User: How does the starting design sit on its target, the biotin carboxyl carrier protein of acetyl-CoA carboxylase from Lachnospiraceae?

Target: MELKDIKELLKAFDESESSYFSLKQDGVNIKLKKPSETVAVSVAPVAQADPVAMPQASAQAAQPVPAASTTEAEEPKEDTDGTKVLAPLVGVFYAAPTPEASAYVQVGDIVKEGQILCLIEAMKMMSEITAPKDGVIKKIYVKNQDVVGFEDPLFLIGD

Starting binder: GPPKVYEIEIELEGPAGNSPAAAVERHMARLRAYVDYLEREYPGATIEILRVRIHVRKDEVSAKGIFRLRIN

Modelled complex:
Amino acid sequence: MELKDIKELLKAFDESESSYFSLKQDGVNIKLKKPSETVAVSVAPVAQADPVAMPQASAQAAQPVPAASTTEAEEPKEDTDGTKVLAPLVGVFYAAPTPEASAYVQVGDIVKEGQILCLIEAMKMMSEITAPKDGVIKKIYVKNQDVVGFEDPLFLIGD
Amino acid sequence: GPPKVYEIEIELEGPAGNSPAAAVERHMARLRAYVDYLEREYPGATIEILRVRIHVRKDEVSAKGIFRLRIN
């Protein structure tokens, strides 16, 4: 998969009437979407969609946590032991999205799985570091603008 | 004509090898190269980096970037 191939894919995708494309080759996964259509997806529009075509089939089911799968995620049993969040790359740690902004989190804050905790800048790109589980920030090992190395501890999350 | 907007997700996967850190750097450099290429090939377009995330596993490393490309 070469860099120029992405342009060829975009041209072909644009000329097609498809709104989604997916390709997987040699460790490269590419997905293309035309976002102007996503709003019409069954998720939201159905809730109040003009169409009433199908009765509330998906009204709330969007996610109310069908007890099925997400319910277990609410019982993480190891939260009291603490989970370290490690730097996945070498770069510069930023506690906030801008120098003037408040930090994403502070010691003592309650966080949810997927909540952004900080950024690490490398190669002119900001990588988001998110909480791997629900919990409370017990310790922050680094300070804003510190250089961090691969697998340096950043946060300790516990109950 | 009307502006064209694309959401582009690129995920790079590969073995961690003897140096997971080097594998991560390689994947990030490739993501950066895709962004740079698109900026060069679509002058006047806007490319927004929506999310970059890295996963390090025992034997595998992946990096995923989600971008929005707006072509006028």

Reply: This 72-residue minibinder pairs its first strand with the target's G27 to K33 stretch, and its second with target E128. Its helix lies across target L89, M123, M125 and the N-terminal helix. All structures and outcomes here are computed predictions, with no experiment behind them.

User: What do P20L, E25M and L31F do to the binder?

Reply: P20 rests on target F150, E25 grazes target M123, and L31 meets target M125. Predicted affinity is far lower. The model cannot place this binder reliably, so contacts offer no explanation, and the start remains the working design.

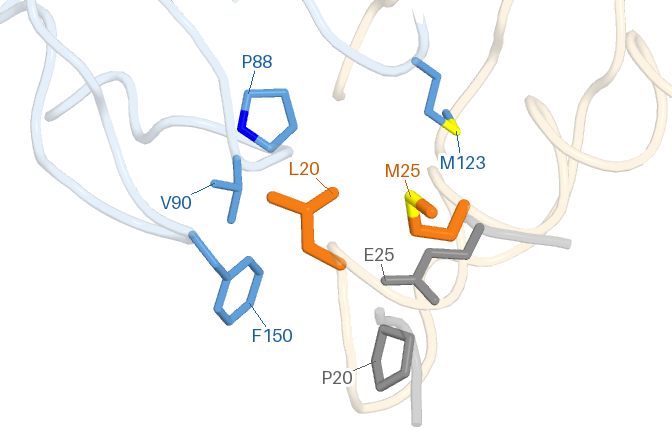
E25M and P20L near target P88, V90, M123 and F150, with old side chains gray, new ones orange and target residues blue. Dashes in these pictures mark polar contacts in a single prediction; the discussion ignores those that don't recur across predictions.

User: What about R30Y and R51Q?

Reply: R30 brushes target M1 and V28, while R51 forms a salt bridge with target E128. Computed binding goes down. Y30 hydrogen-bonds to the target's M1 backbone, but that may not repay the charge pair lost with Q51.

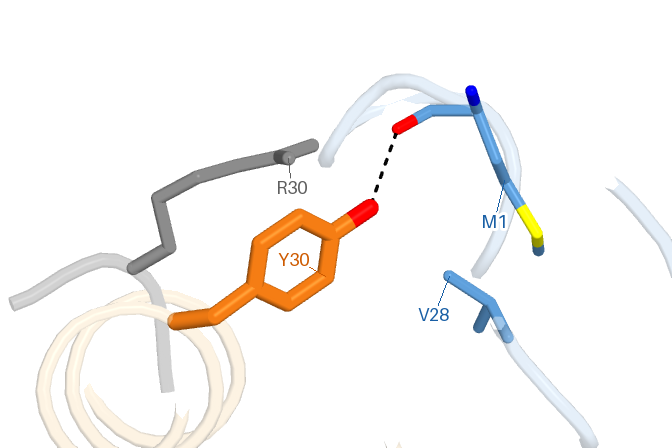
R30Y beside target M1 and V28.

User: And E7D, E11F and R32M?

Reply: E7 and E11 pair through their backbones with target K33 and N29, E11 adds another hydrogen bond to N29, and R32 touches target M125. The modelled interaction gets weaker. Backbone pairing and the M125 contact survive, but binder positions 11 and 13 each lose a hydrogen bond to N29, a possible cost.

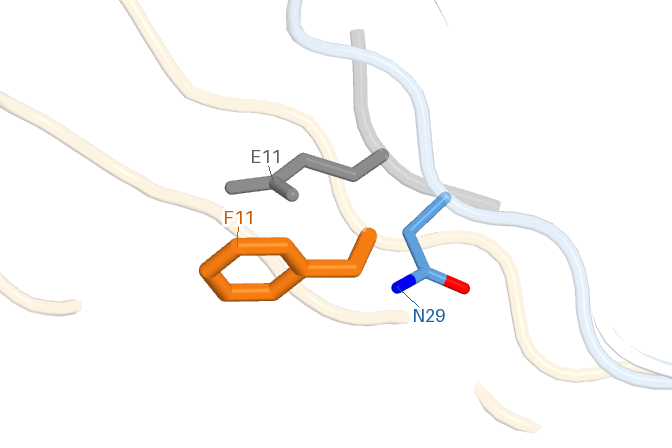
E11F beside target N29.

User: How do M28L, Y37E and I49F fare?

Reply: M28 lies against target L89, M123 and M125, Y37 covers target L3, K4, I6 and K7, and I49 meets target M125. The set is computed to be unfavorable. F49 keeps its contact and E37 pairs with target K7, but E37 leaves L3 and I6, and L28 misses L89. Reduced hydrophobic coverage is a likely cause.

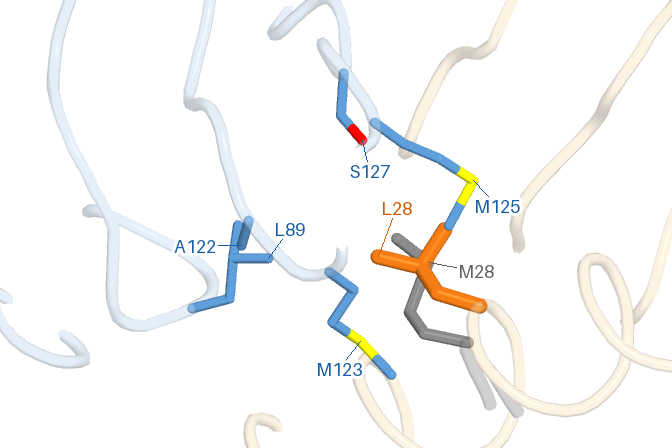
M28L among target L89, M123 and M125.

User: What happens with R30H and E41Q?

Reply: R30 has only glancing contacts, whereas E41 makes a salt bridge with target K7. Predicted affinity is lower. H30 skims target L3, and Q41 still hydrogen-bonds to K7, but a neutral amide probably holds lysine less well than a carboxylate.

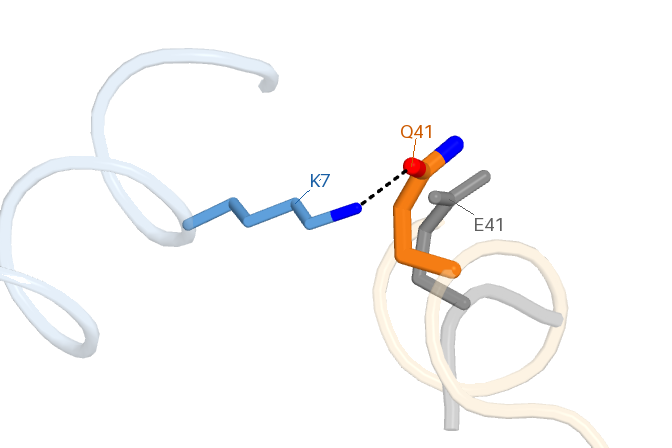
E41Q beside target K7.

User: What of E11S, L12D and V52N?

Reply: E11 bonds to target N29, L12 touches target V28, and V52 rests on target S127 while pairing with E128. Computed binding is essentially unchanged, and the working design stays. Backbone pairing persists, and a new hydrogen bond from N52 to S127 may offset the contacts lost at N29 and V28.

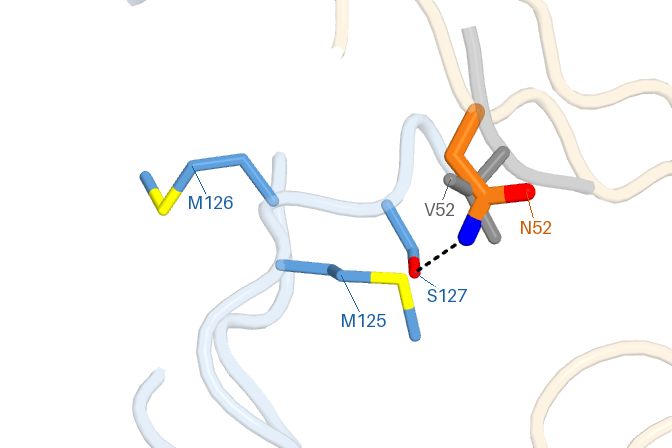
V52N near target M125, M126 and S127.

User: Suppose the mutations are E25A, L38A and V52A?

Reply: E25 grazes target M123, L38 contacts target I6, and V52 sits on target S127. The modelled interaction gets much weaker. No dependable pose emerges; trimming these side chains might remove support from both fold and interface.

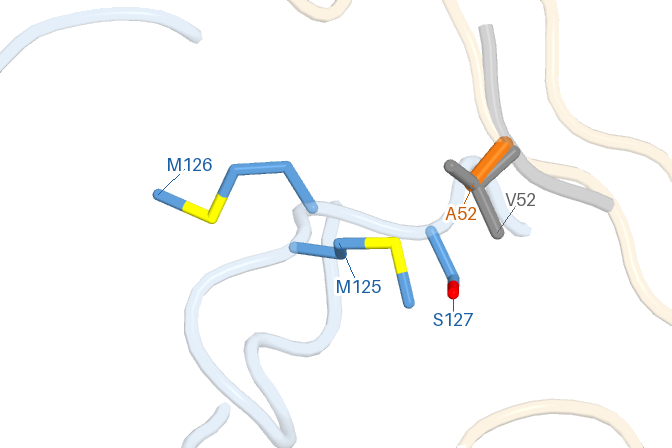
V52A near target M125, M126 and S127.

User: How about E9R with M28L?

Reply: E9 has backbone pairing and a salt bridge with target K31, and M28 spans target L89, M123 and M125. Computed binding goes down sharply. R9 keeps only the backbone bond, and L28 again misses L89. Replacing an acid with a base beside lysine plausibly adds to the packing loss.

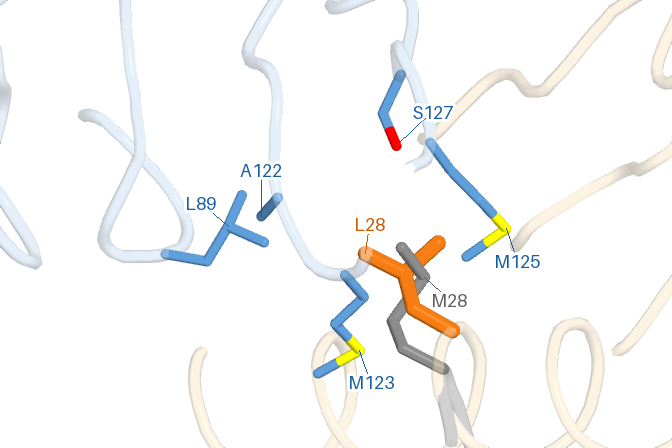
M28L near target L89, A122, M123 and M125.

User: And V5Y with R30M?

Reply: V5 leans on target P35, and R30 skims target M1 and V28. The pair is computed to be strongly unfavorable. The binder's placement is too uncertain to reveal why.

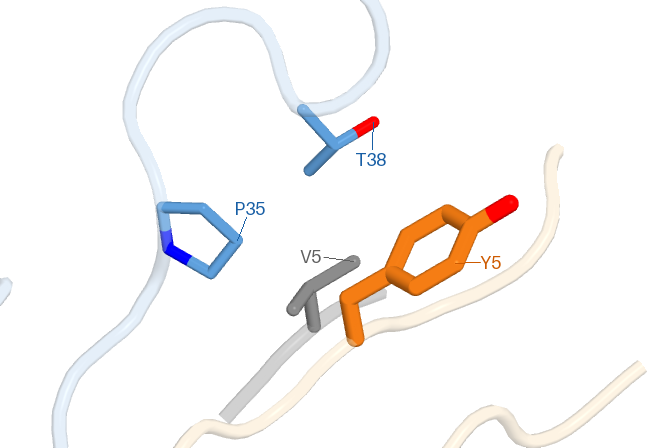
V5Y near target P35 and T38.

User: What do K4P, E9K and R53V do?

Reply: All three original residues make salt bridges, with target D14, K31 and E128 respectively. Predicted affinity is much lower. Those bridges disappear, and K9 puts a positive charge close to target K31. That repulsion is a plausible contributor, echoing the design with E9R.

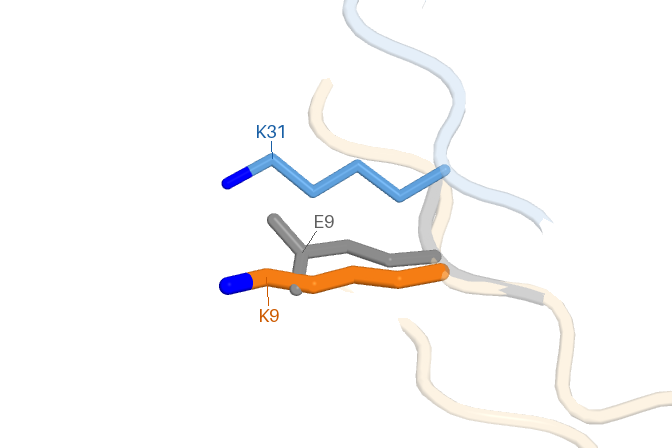
E9K beside target K31.

User: What about I10L, E11N and L31Q?

Reply: I10 brushes target N29 and I30, E11 bonds to N29, and L31 lies on target M125. The modelled interaction gets weaker. L10 remains marginal, N11 keeps only backbone pairing, and Q31 hardly reaches M125. Since an earlier design tolerates losing that same E11 bond, a polar residue beside the greasy methionine is the likelier problem.

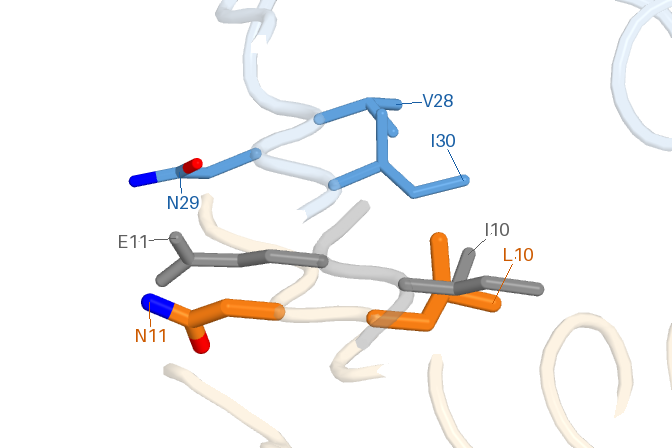
E11N and I10L along target V28, N29 and I30.

User: How do E25K, R32T and Y37V compare?

Reply: E25 grazes target M123, R32 meets target M125, and Y37 stretches along the target's N-terminal helix. Computed binding goes down steeply. K25 finds no stable partner, T32 scarcely reaches M125, and V37 retains only target L3. The shorter side chains probably leave too much surface uncovered.

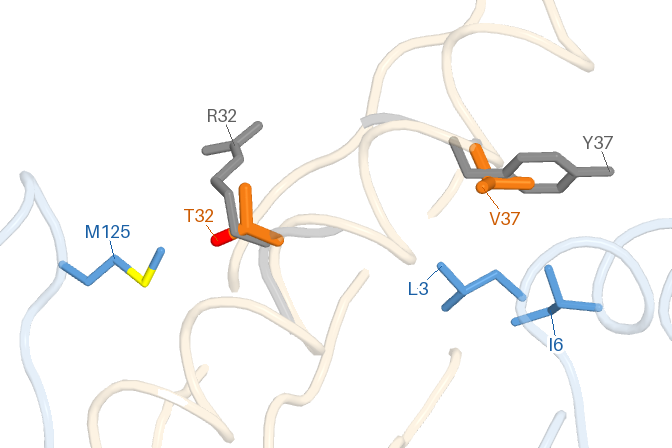
Y37V and R32T with target L3, I6 and M125, the old binder overlaid on the new pose.

User: And M28W, L50H and I54L?

Reply: M28 spans target L89, M123 and M125, L50 skims target E128, and I54 touches target P88 and L89. This combination is computed to be unfavorable. W28 gains target A122, H50 reaches M125, and L54 bonds through its backbone to target E128 and T130. However, positions 28 and 54 both leave L89, which may outweigh those gains.

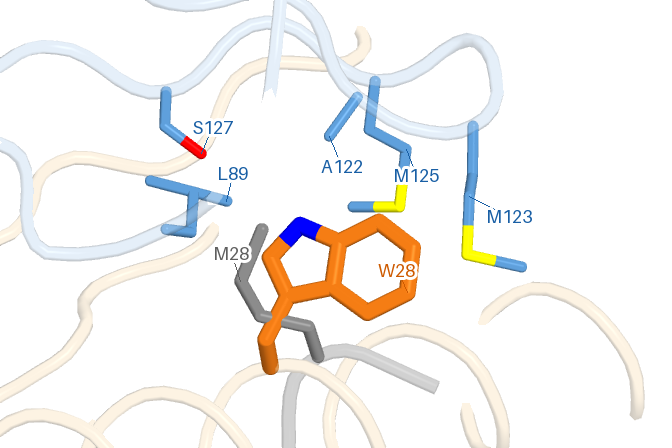
M28W among target L89, A122, M123 and M125.

User: What follows from K4H and R53H?

Reply: K4 forms a salt bridge with target D14, and R53 forms one with target E128 while touching T130. Predicted affinity stays about level, so the start is still the working design. H4 disengages, while H53 keeps T130 and hydrogen-bonds to the E128 backbone. These two bridges seem dispensable, which strengthens the suspicion of E9K earlier.

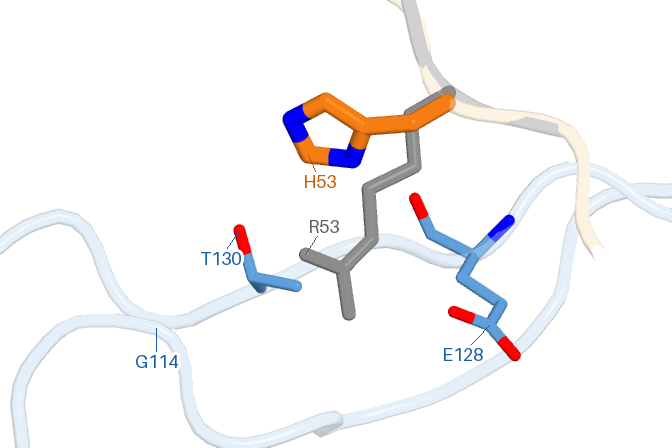
R53H near target G114, E128 and T130.

User: What about V24S, E25M and I54V?

Reply: V24 touches target L89, E25 grazes target M123, and I54 rests on target P88 and L89. The modelled interaction gets stronger, and this becomes the working design. M25 reaches target L89 and F150, S24 meets P88, and V54 keeps P88 while pairing with the target backbone at E128 and T130. Hydrophobic contact and longer strand pairing may both help. E25M also appears in the design with P20L and L31F, so any benefit seems to depend on context.

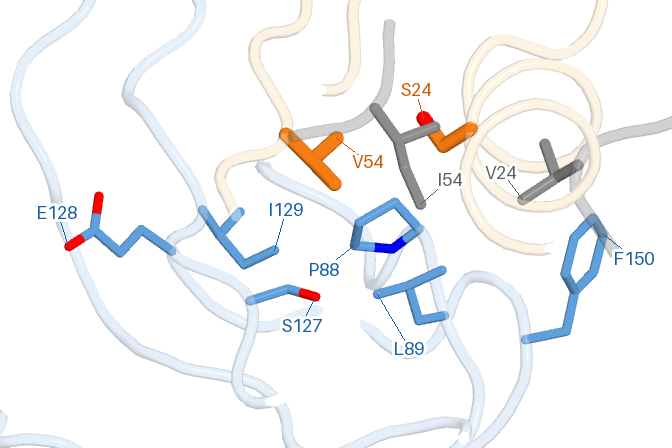
I54V and V24S near target P88, L89, E128 and F150.

User: On that design, what do N18P, A23V and G44N do?

Reply: None of the original residues contacts the target consistently. Computed binding goes up, and all three mutations join the working design. The replacements make no lasting contact either. Binder H55 gains a hydrogen bond to target E113 as binder R57 loses its salt bridge there, which does not clearly explain the gain. Proline might stiffen the binder's loop.

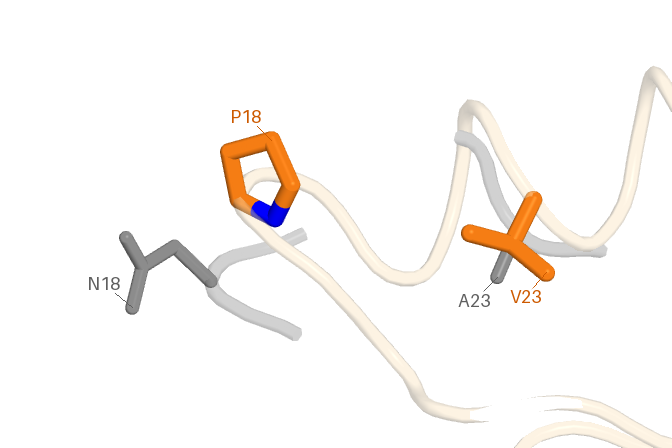
N18P and A23V, with no target residue close enough to draw.

User: And Y6F with H55L?

Reply: Y6 sits against target L10, F13, D14 and K34, hydrogen-bonding to D14. H55 hydrogen-bonds to target E113 and T130. Predicted affinity is higher, so the working design takes both mutations. F6 keeps the packing without the hydroxyl, L55 disengages, and binder S24 gains a hydrogen bond to the target's P88 backbone. The lost polar bonds may have barely repaid the cost of shedding water, though neither mutation is isolated.

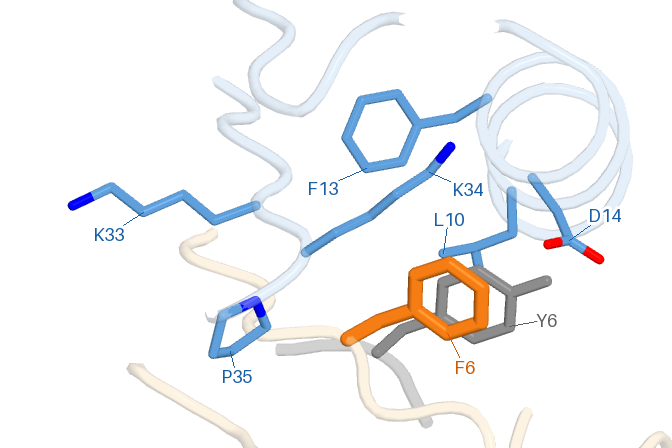
Y6F among target L10, F13, D14 and K34.

User: What happens with M28A, R30W and I49V?

Reply: M28 now contacts target L89, A122 and M125, R30 brushes target V28, and I49 touches M125. The set is computed to be highly unfavorable. A28 only skims its patch, and neither W30 nor V49 holds a contact. Shrinking two side chains around M125 probably empties an important hydrophobic site.

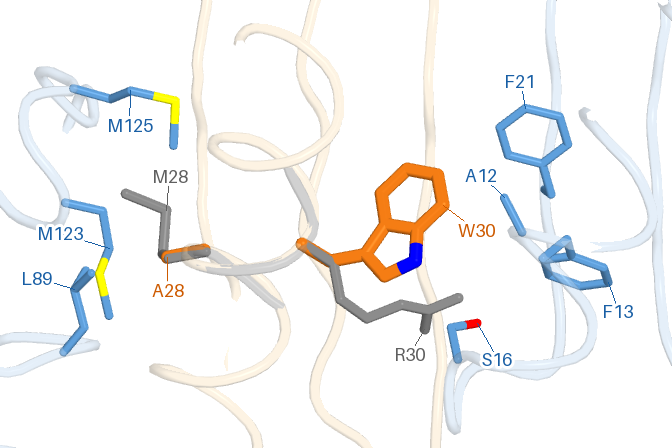
M28A and R30W with target residues including F13, L89 and M125, the old binder overlaid on the new pose.

User: How about A33F and L38R?

Reply: A33 touches target L3, and L38 touches target I6. The modelled interaction gets far weaker. F33 still meets L3, but R38 only grazes target L10, and binder Y37 also loses I6. A charge probably suits this hydrophobic helix face poorly, though the bulkier F33 may contribute.

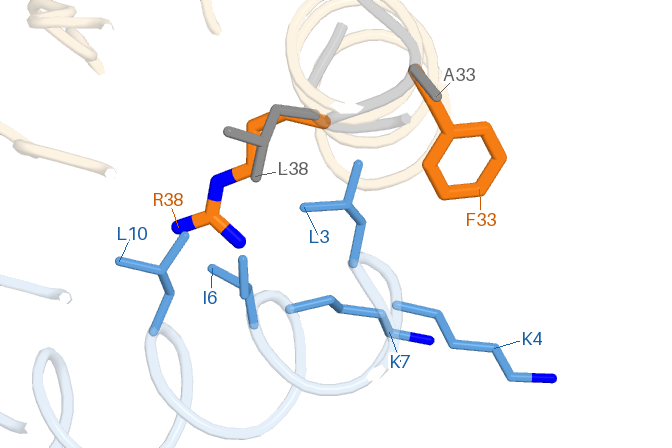
A33F and L38R beside target L3, I6 and L10.

User: Which design is best overall?

Reply: It is the working design carrying Y6F, N18P, A23V, V24S, E25M, G44N, I54V and H55L. Its predicted affinity is far higher than the start's, and its interface is modelled with confidence.

Final binder: GPPKVFEIEIELEGPAGPSPAAVSMRHMARLRAYVDYLEREYPNATIEILRVRVLVRKDEVSAKGIFRLRIN

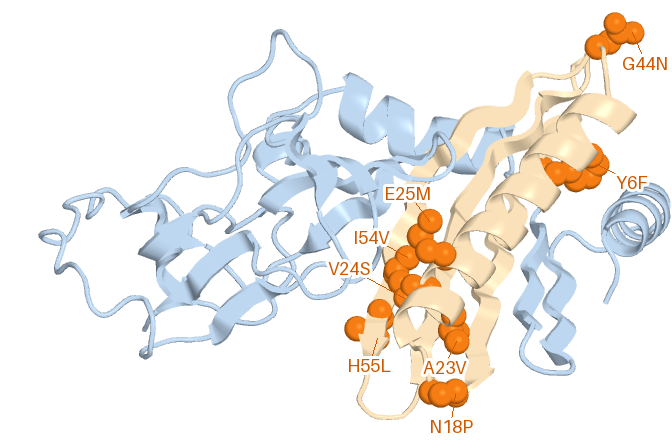
The final complex, with the target pale blue, the binder pale orange and side chains that differ from the start as orange spheres.

User: What does this target want from a binder?

Reply: The predictions favor backbone pairing from binder positions 7, 9, 11 and 13 to the target's G27 to K33 stretch, and from position 52 to target E128. They favor acids at binder positions 9 and 41, facing target K31 and K7, and arginine at 51, facing E128. The salt bridges from binder positions 4 and 53 look optional.

Around target L89 and M125, the preferred binder has methionines at 25 and 28, hydrophobic L31 and I49, a long R32, and smaller S24 and V54 near target P88. The target's N-terminal helix suits aromatics at binder positions 6 and 37 and leucine at 38.

The predictions argue against a positive charge at binder position 9, shorter side chains at 28 or 37, and polar residues at 31 or 38. Because the mutations come in groups, each single-position preference remains an inference.